Mutating an antibody Fv against HxlR

A helical lysine, held between acidic side chains of the starting antibody, is the most distinctive residue of this site on HxlR, an HTH-type transcriptional activator from Paenibacillus. Nonpolar residues and polar strands lie nearby.

Target sequence: MDSTMASCGDNTALARSVLKILEGKWTFHVLAQLSKKQPLRFNELRRQLGNMNTKGLTDTLRHLEKNEIIDREVFPTVPVSVQYSLTPKGLEMLVVLAAMKQWGQKWLS

Starting Fv: VH: QVQLVQSGAEVKKPGSSVKVSCKASGGSTNLLVISWVRQAPGQGLEWMGSINTIFDDINYAQKFQGRVTITADESTSTAYMELSSLRSEDTAVYYCARGLAHVLIHWGQGTLVTVSS VL: DIQMTQSPSSVSASVGDRVTITCRASQGVSNFLNWYQQKPGKAPKLLIYAVKTLQSGVPSRFSGSGSGTDFTLTISSLQPEDFATYYCQQHYSGVTFGQGTKVEIK

Backbone model:
């Protein structure tokens, strides 16, 4: 924060940043699969998500990795294996998702 | 400070079923992920399965597949575990635990189930 | 299933002693390794998660270390309240616990 003066437009900045982490057509689906089983390889994730397009999944994984929600880990197998899992930060995001589900159950069903 | 309160001790005959309840109260009552872990007398901890209430996903340990059923009622903040076809070796204390995935943070007090003829 | 083997099975120690408990996984479990303490007649209590992160309220005399398949729980100066059974637990693939290590008074 570069100012102590309350910027009326920025009192929501942290909440908006959280929403940006969760944005994307497939973000919730990837988080769901990793909470069910981890680690998962790229093609395992793609199959579990109904063989979604490769670019969409790549962009989603990059977004989540950039925000430190998932880890990407390389294993020295033949061929080389790349796997994805939830970080501690990503695990704690599940509390946020639980609250969203509870709200939706009350108001949207 | 969430508390998990389990149903009371039960004495069962071989071949019957038992259903143990686990209610969250006191703090955030979201169930999150509820795991069921049992401990036979003088023995270690054994995971039976879990329910992820965020995504409605249920996982059972292979040893208990077909005999255990785990459910949750989010409207009452209560999870249930039912174990069927009971045998004497199923005599144990049954715990529920709430956590993030399988980091088991909050534990119920345990429910003793005794199976004897 | 990933098997978790703890050693020793039991240890006799005095107040003030340094106690070390090891846990070996049958395959790599990344950082999905937790430690629990259990006193007789009580539910387990989470001590450490993600190998080395202390749960809130856990005294700093407890520490965790390790990687890959080999992990260690250390109590730097044993206190009377630390006489208990300790379990490691992996959640990399399914969930399995070690068989337990009983820490008892000498």

Every structure here, like every gain, loss or tie, is a computational estimate and not a measurement. Numbering is sequential along each chain. Binder residues are marked VH or VL, and unmarked residues belong to the target.

1. The first mutant carries VL Tyr92→Arg, replacing a CDR-L3 tyrosine that rests on Pro39 and hydrogen-bonds to Gln83. Introduced into the binder, it gives a predicted affinity that is about conserved. Arginine keeps both contacts, probably because it too combines a nonpolar stem with a polar tip. The starting Fv remains the working design.

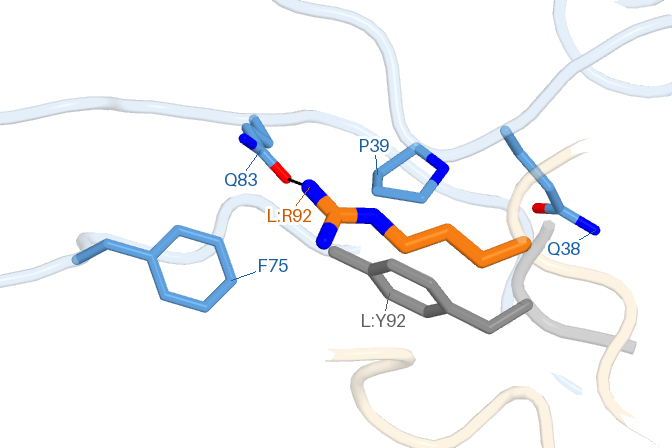
VL Tyr92→Arg near Pro39 and Gln83, with the old side chain gray, the new one orange and target residues blue. Dashes in these pictures mark polar contacts in a single prediction; the text goes by what most predictions agree on, which may be fewer bonds.

2. VL Phe32→Leu replaces a CDR-L1 ring lying against Gln38 and Ser85. With it in place, the binder is predicted to outbind the working design, and the mutation is kept. Leucine retains Gln38, VL Tyr49 and VL Ala50 now meet Pro88, and VH Phe55 exchanges Leu94 and Leu97 for Phe28. The smaller side chain may let VL settle closer.

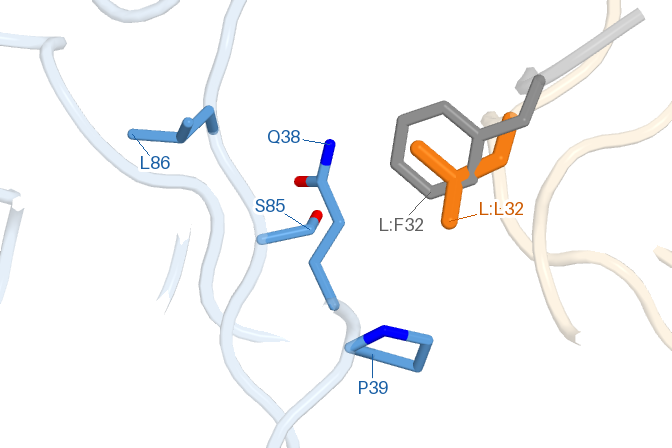
VL Phe32→Leu near Gln38, Pro39 and Ser85.

3. VH Asn30→Asp, VH Phe55→Pro and VH Asp57→Glu come together. The asparagine touches Ala98 and hydrogen-bonds to Gln102, the ring covers Phe28, Ala32, Ser35 and Lys36, and the aspartate meets Lys36. Applied to the working design, the set disfavors modelled binding and is dropped. Glutamate forms a salt bridge with Lys36, but the Gln102 hydrogen bond disappears and proline misses Phe28 and Ser35, losses that plausibly outweigh the gain.

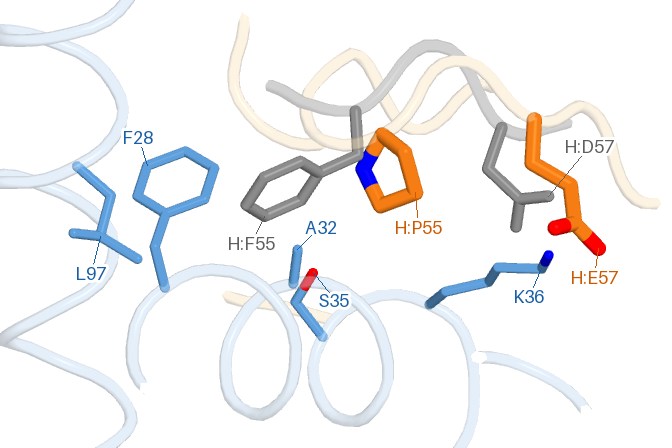
VH Phe55→Pro and VH Asp57→Glu near Phe28, Ala32, Ser35 and Lys36.

4. VL Ser30→Asn enlarges a CDR-L1 residue hydrogen-bonded to Glu73. The mutant is expected to be less able to bind the target and is set aside. Asparagine bonds to both Glu73 and Gln83, yet VL Thr53 leaves Pro88 and VH Phe55 leaves Phe28. Accommodating the amide may cost packing elsewhere.

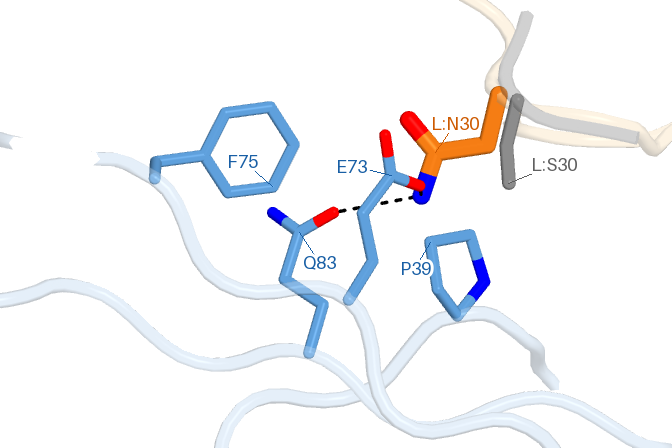
VL Ser30→Asn near Glu73 and Gln83.

5. VH Ile54→Trp and VH Asp57→Gln accompany VL Ser30→Asp and VL Asn31→Tyr. The isoleucine sits on Leu94, Leu97 and Ala98, VH Asp57 touches Lys36, and the VL pair hydrogen-bond to Glu73 and Asp71, respectively. With these mutations, computed affinity falls sharply, and none is kept. No reliable bound arrangement emerges. Crowding by tryptophan and repulsion from Glu73 are both possible.

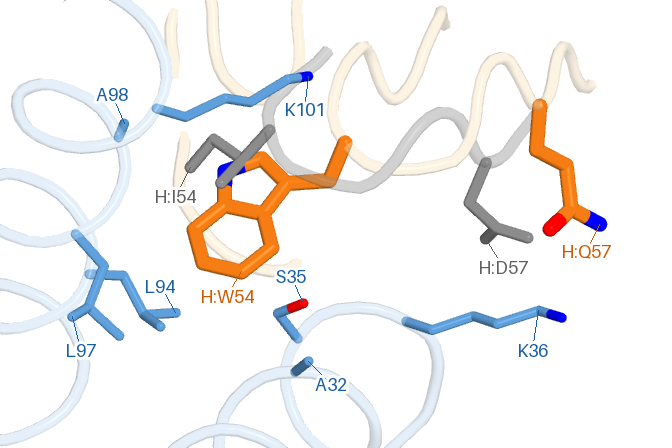
VH Ile54→Trp and VH Asp57→Gln near Lys36, Leu94, Leu97 and Ala98.

6. VH Asn30→Asp, VH Leu32→Phe and VH Leu100→Arg alter, respectively, the contacts with Ala98 and Gln102, with Val95, and with Leu91 and Glu92. Introduced together, they give a severely compromised predicted affinity and are discarded. The Fv cannot be placed with confidence. A charge beside nonpolar Leu91 may be costly despite nearby Glu92, but the arginine is not tested alone.

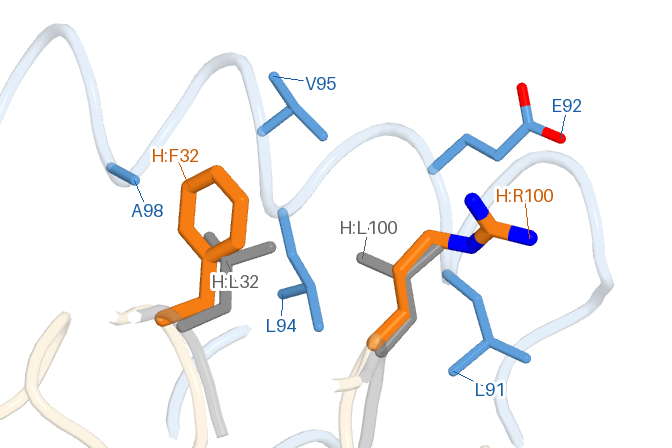
VH Leu100→Arg and VH Leu32→Phe near Leu91, Glu92 and Val95.

7. VH Leu32→Ile, VH Asn52→Tyr and VH Leu100→Met replace a Val95 contact, a hydrogen bond to the Ser35 backbone, and packing against Leu91 and Glu92. With them in place, the modelled binder greatly underperforms the working design, which stands. Isoleucine shifts to Ala98, tyrosine rests on Lys36, methionine keeps its predecessor's partners, and VH Ile54 loses Leu97. New polar contacts elsewhere, including a salt bridge to Lys36, apparently fail to compensate.

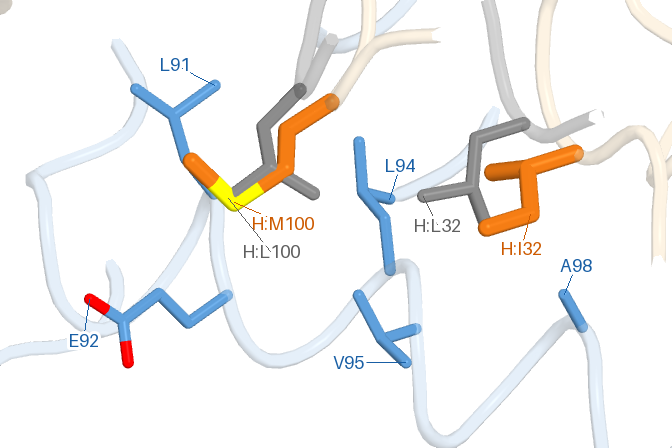
VH Leu100→Met and VH Leu32→Ile near Leu91, Glu92, Val95 and Ala98.

8. VH Thr53→Ser, VH Asn59→Tyr and VH Leu100→Ile change a threonine with a backbone hydrogen bond to Lys101, an asparagine grazing Lys36, and the CDR-H3 leucine on Leu91 and Glu92. Applied to the working design, they strongly disfavor predicted binding and are dropped. Serine keeps the bond, tyrosine meets Lys36, and isoleucine covers Leu91, Leu94 and Val95. The cost may lie elsewhere, since VH Glu74 loses its Lys101 salt bridge, VH Ile54 leaves Leu97 and VL Thr53 leaves Pro88.

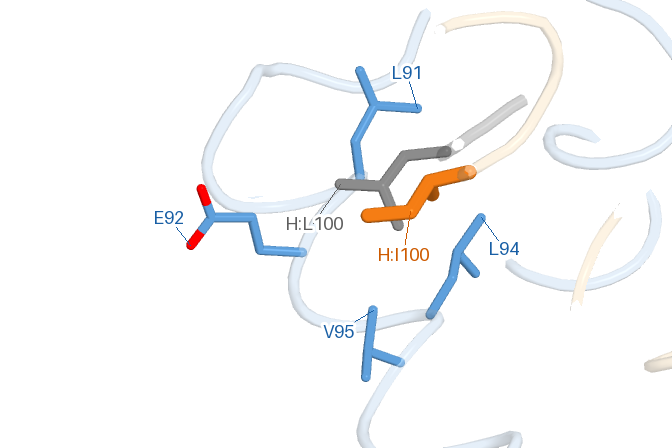
VH Leu100→Ile near Leu91, Leu94 and Val95.

9. This mutant combines VH Ser28→Asn, VH Leu32→Tyr, VL Lys52→Ser and VL Tyr92→Gln. VH Leu32 touches Val95, VL Tyr92 engages Pro39 and Gln83, and the others make no lasting contact. The binder is expected to be better able to bind the target, and all four are kept. VH Tyr32 spans Val95 and Ala98, VH Leu100 trades Glu92 for Val95, and VL Asn31 bonds to Ser85, while VL Gln92 retains only Pro39. Fuller coverage around Val95 could explain the gain, though no single mutation can be credited.

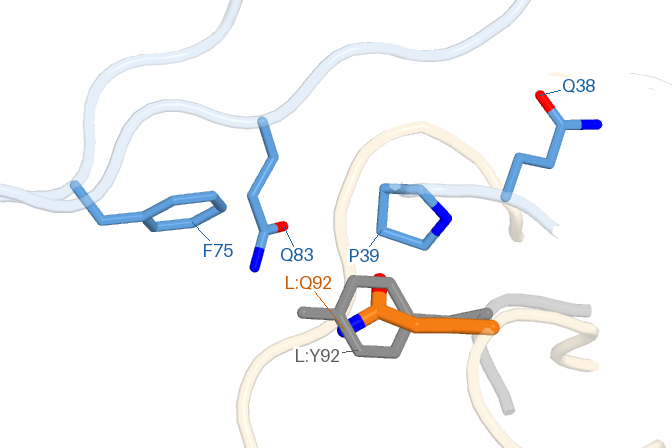
VL Tyr92→Gln near Pro39 and Gln83.

10. VH Phe55→Val and VH Asp57→Pro join VH Leu100→Ile and VH Ala101→Ile. The CDR-H2 pair together cover Phe28, Ala32, Ser35, Lys36 and Leu97, the leucine meets Leu91 and Val95, and the alanine skims Gln38 and Leu91. With these mutations, predicted affinity falls steeply, and they are discarded. The bound geometry is uncertain, so loss of the ring and distortion by proline remain conjectural causes.

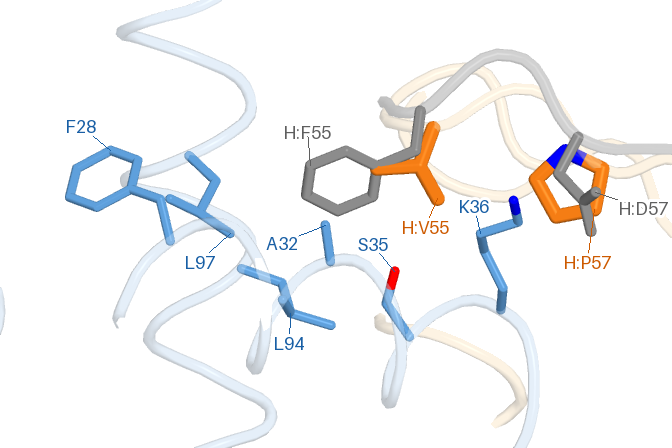
VH Phe55→Val and VH Asp57→Pro near Phe28, Ala32, Lys36 and Leu97.

11. VH Val103→Ile enlarges a CDR-H3 residue that just reaches Leu91. Introduced into the binder, it gives a compromised computed affinity and is not kept. The contact stays marginal, VL Asn31 loses its hydrogen bonds to Asp71 and Ser85, and VH Phe55 trades Lys36 for Leu94. The local contact does not explain the decline.

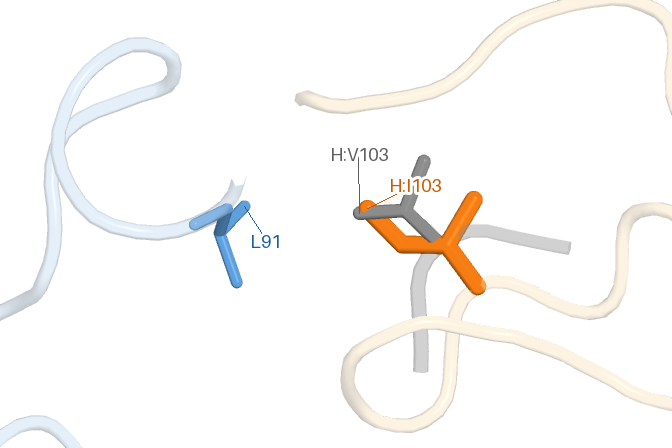
VH Val103→Ile beside Leu91.

12. VH Asn30→Gln, VH Ile54→Phe and VH Asp57→Gln replace, respectively, a hydrogen bond to Gln102, packing against Leu94 and Ala98, and a Lys36 contact. With them in place, the binder is predicted to fall far short of the working design, which stands. The Gln102 bond and the isoleucine's Leu94 contact vanish, VH Phe55 leaves Ser35, and VH Asp56 loses its Lys101 salt bridge. The added ring may displace CDR-H2.

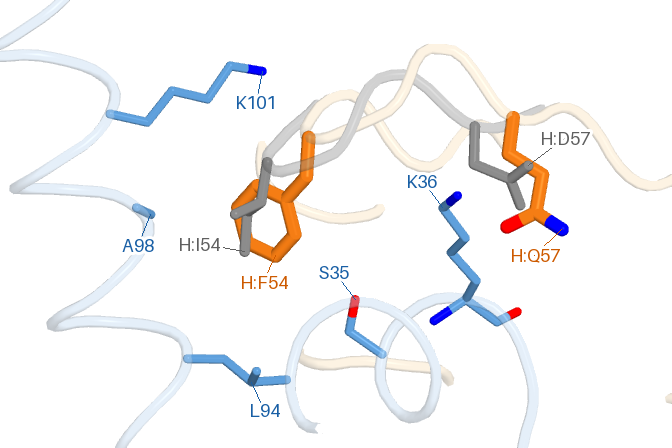
VH Ile54→Phe and VH Asp57→Gln near Lys36, Leu94, Ala98 and Lys101.

13. VH Val33→Thr and VH His102→Lys alter residues without stable target contacts, while VL Gln92→Tyr reverts a residue resting on Pro39. Applied to the working design, the set favors modelled binding and is kept. Tyrosine recovers the Gln83 hydrogen bond, VH Leu100 adds Leu94, and VH Lys102 only brushes Lys36. The first two gains may outweigh the lost bond between VL Asn31 and Ser85, but the mutations' separate effects are unknown.

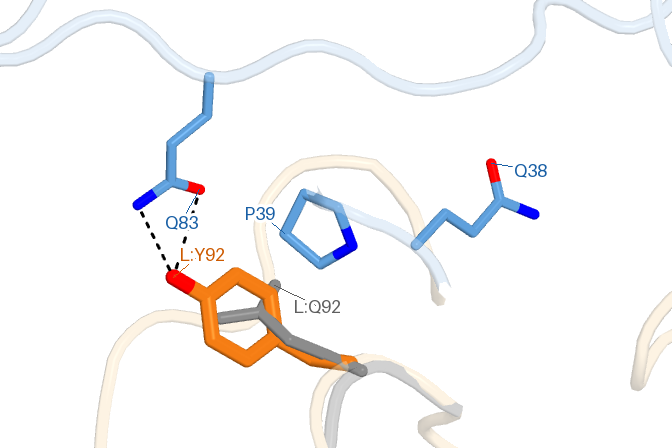
VL Gln92→Tyr near Gln38, Pro39 and Gln83.

14. VH Ile54→Arg, VH Leu100→Val and VL Leu32→Ile come next. The VH pair together cover Leu91, Leu94, Val95, Leu97 and Ala98, while the VL leucine meets Gln38 and Pro39. The mutant is expected to be far less able to bind and is dropped. No dependable complex is obtained, though burying arginine on a nonpolar helix face is a plausible liability.

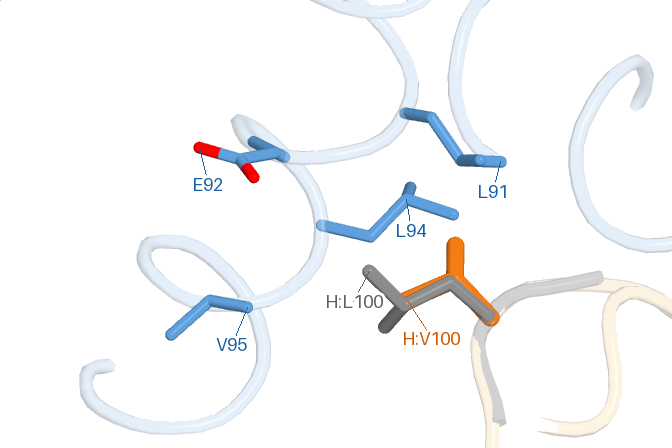
VH Leu100→Val, overlaid on the earlier design's pose, near Leu91, Leu94 and Val95.

15. VL Ser30→Asp, now alone, replaces the serine hydrogen-bonded to Glu73. With it, predicted affinity falls sharply, and serine stays. The new contacts cannot be assigned, but repulsion between carboxylates is likely. Together with the milder decline for asparagine, this suggests that both size and charge matter here.

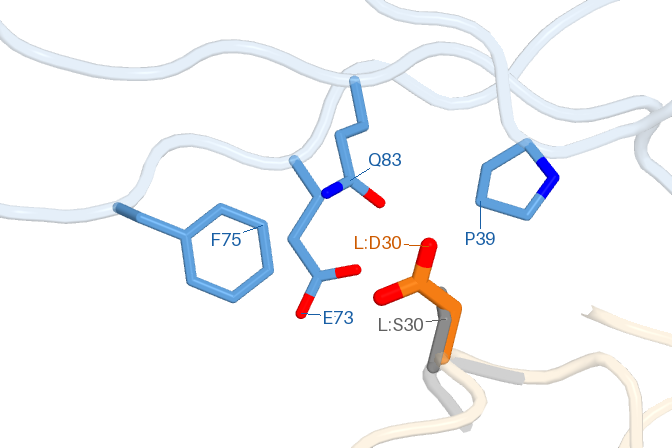
VL Ser30→Asp, overlaid on the earlier design's pose, near Glu73 and Gln83.

16. VH Asn30→Met, VH Ile54→Val and VH Asp57→Tyr accompany VL Tyr92→Leu. The old residues respectively graze Ala98 and Gln102, cover Leu94, Leu97 and Ala98, touch Lys36, and engage Pro39 and Gln83. Introduced together, the mutations give a greatly compromised predicted affinity and are discarded. Methionine and the new tyrosine add contacts, but valine misses Leu94, leucine cannot bond to Gln83, and VH Asn52 loses a hydrogen bond to Ser35. Reduced VL packing at Pro88 and Leu91 may also contribute.

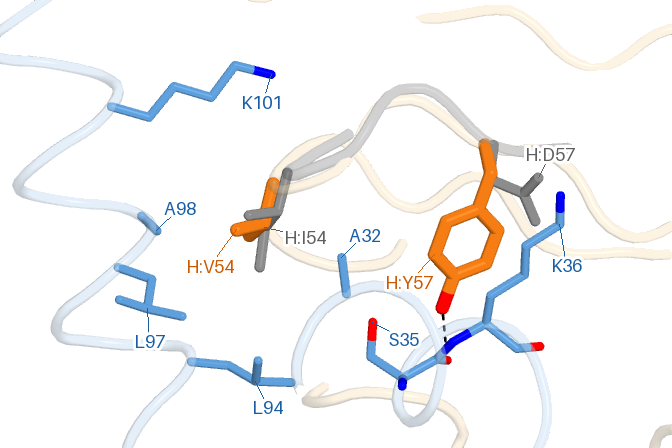
VH Ile54→Val and VH Asp57→Tyr near Ser35, Lys36, Leu94 and Leu97.

17. VH Tyr32→Leu, VH Asp57→Gly and VH Lys102→His replace a ring on Val95 and Ala98, an aspartate against Lys36, and a lysine just within reach of Lys36. With them in place, the modelled binder roughly matches the working design, which is retained. The replacements make little contact, but VH Asn52 and VH Asn59 engage Lys36, and VH Ile54 gains a backbone hydrogen bond with Lys101, perhaps in compensation.

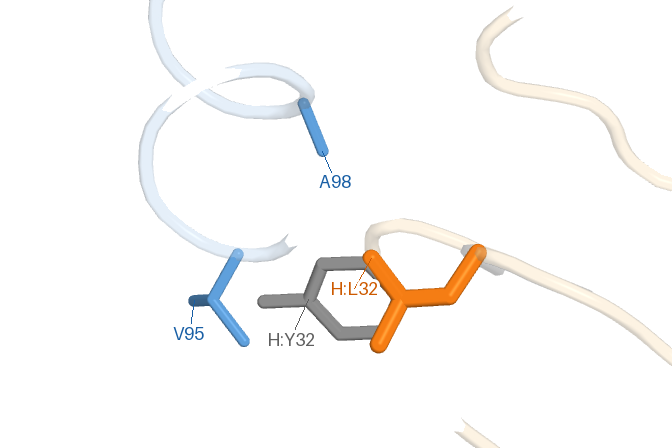
VH Tyr32→Leu near Val95 and Ala98.

The best design is mutant 13, predicted to bind far better than the starting Fv through a confidently modelled interface. It carries VH Ser28→Asn, VH Leu32→Tyr, VH Val33→Thr, VH His102→Lys, VL Phe32→Leu and VL Lys52→Ser.

Final Fv: VH: QVQLVQSGAEVKKPGSSVKVSCKASGGNTNLYTISWVRQAPGQGLEWMGSINTIFDDINYAQKFQGRVTITADESTSTAYMELSSLRSEDTAVYYCARGLAKVLIHWGQGTLVTVSS VL: DIQMTQSPSSVSASVGDRVTITCRASQGVSNLLNWYQQKPGKAPKLLIYAVSTLQSGVPSRFSGSGSGTDFTLTISSLQPEDFATYYCQQHYSGVTFGQGTKVEIK

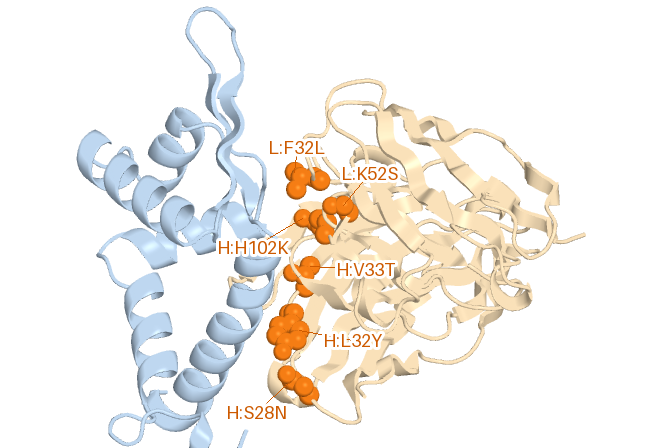
The final complex, with the target pale blue, the binder pale orange and side chains that differ from the start as orange spheres.

The predictions favor a nonpolar center, with VH Ile54 and VH Leu100 on the helix face from Leu91 to Ala98 and the VH Phe55 ring against Ala32, Ser35 and Leu97. Every mutant altering these positions fares worse, although each also carries other mutations. Around them, VH Asn52 hydrogen-bonds to Ser35, and the acidic VH Asp56 and VH Glu74 hold Lys101. VH Tyr32 extends the packing, but it and VH Asp57 appear replaceable in at least one combination.

On VL, the predictions favor leucine over phenylalanine at position 32, a small neutral serine at 30, and a long, polar-tipped tyrosine or arginine at 92. VL Asn31 on Asp71, and VL Tyr49, VL Ala50 and VL Thr53 on Pro88, complete the interface. The models argue against an acid facing Glu73, extra bulk at VH position 103 and, less certainly, aromatic or charged replacements for the central aliphatic residues. An added hydrogen bond or salt bridge seldom helps when established packing is lost with it.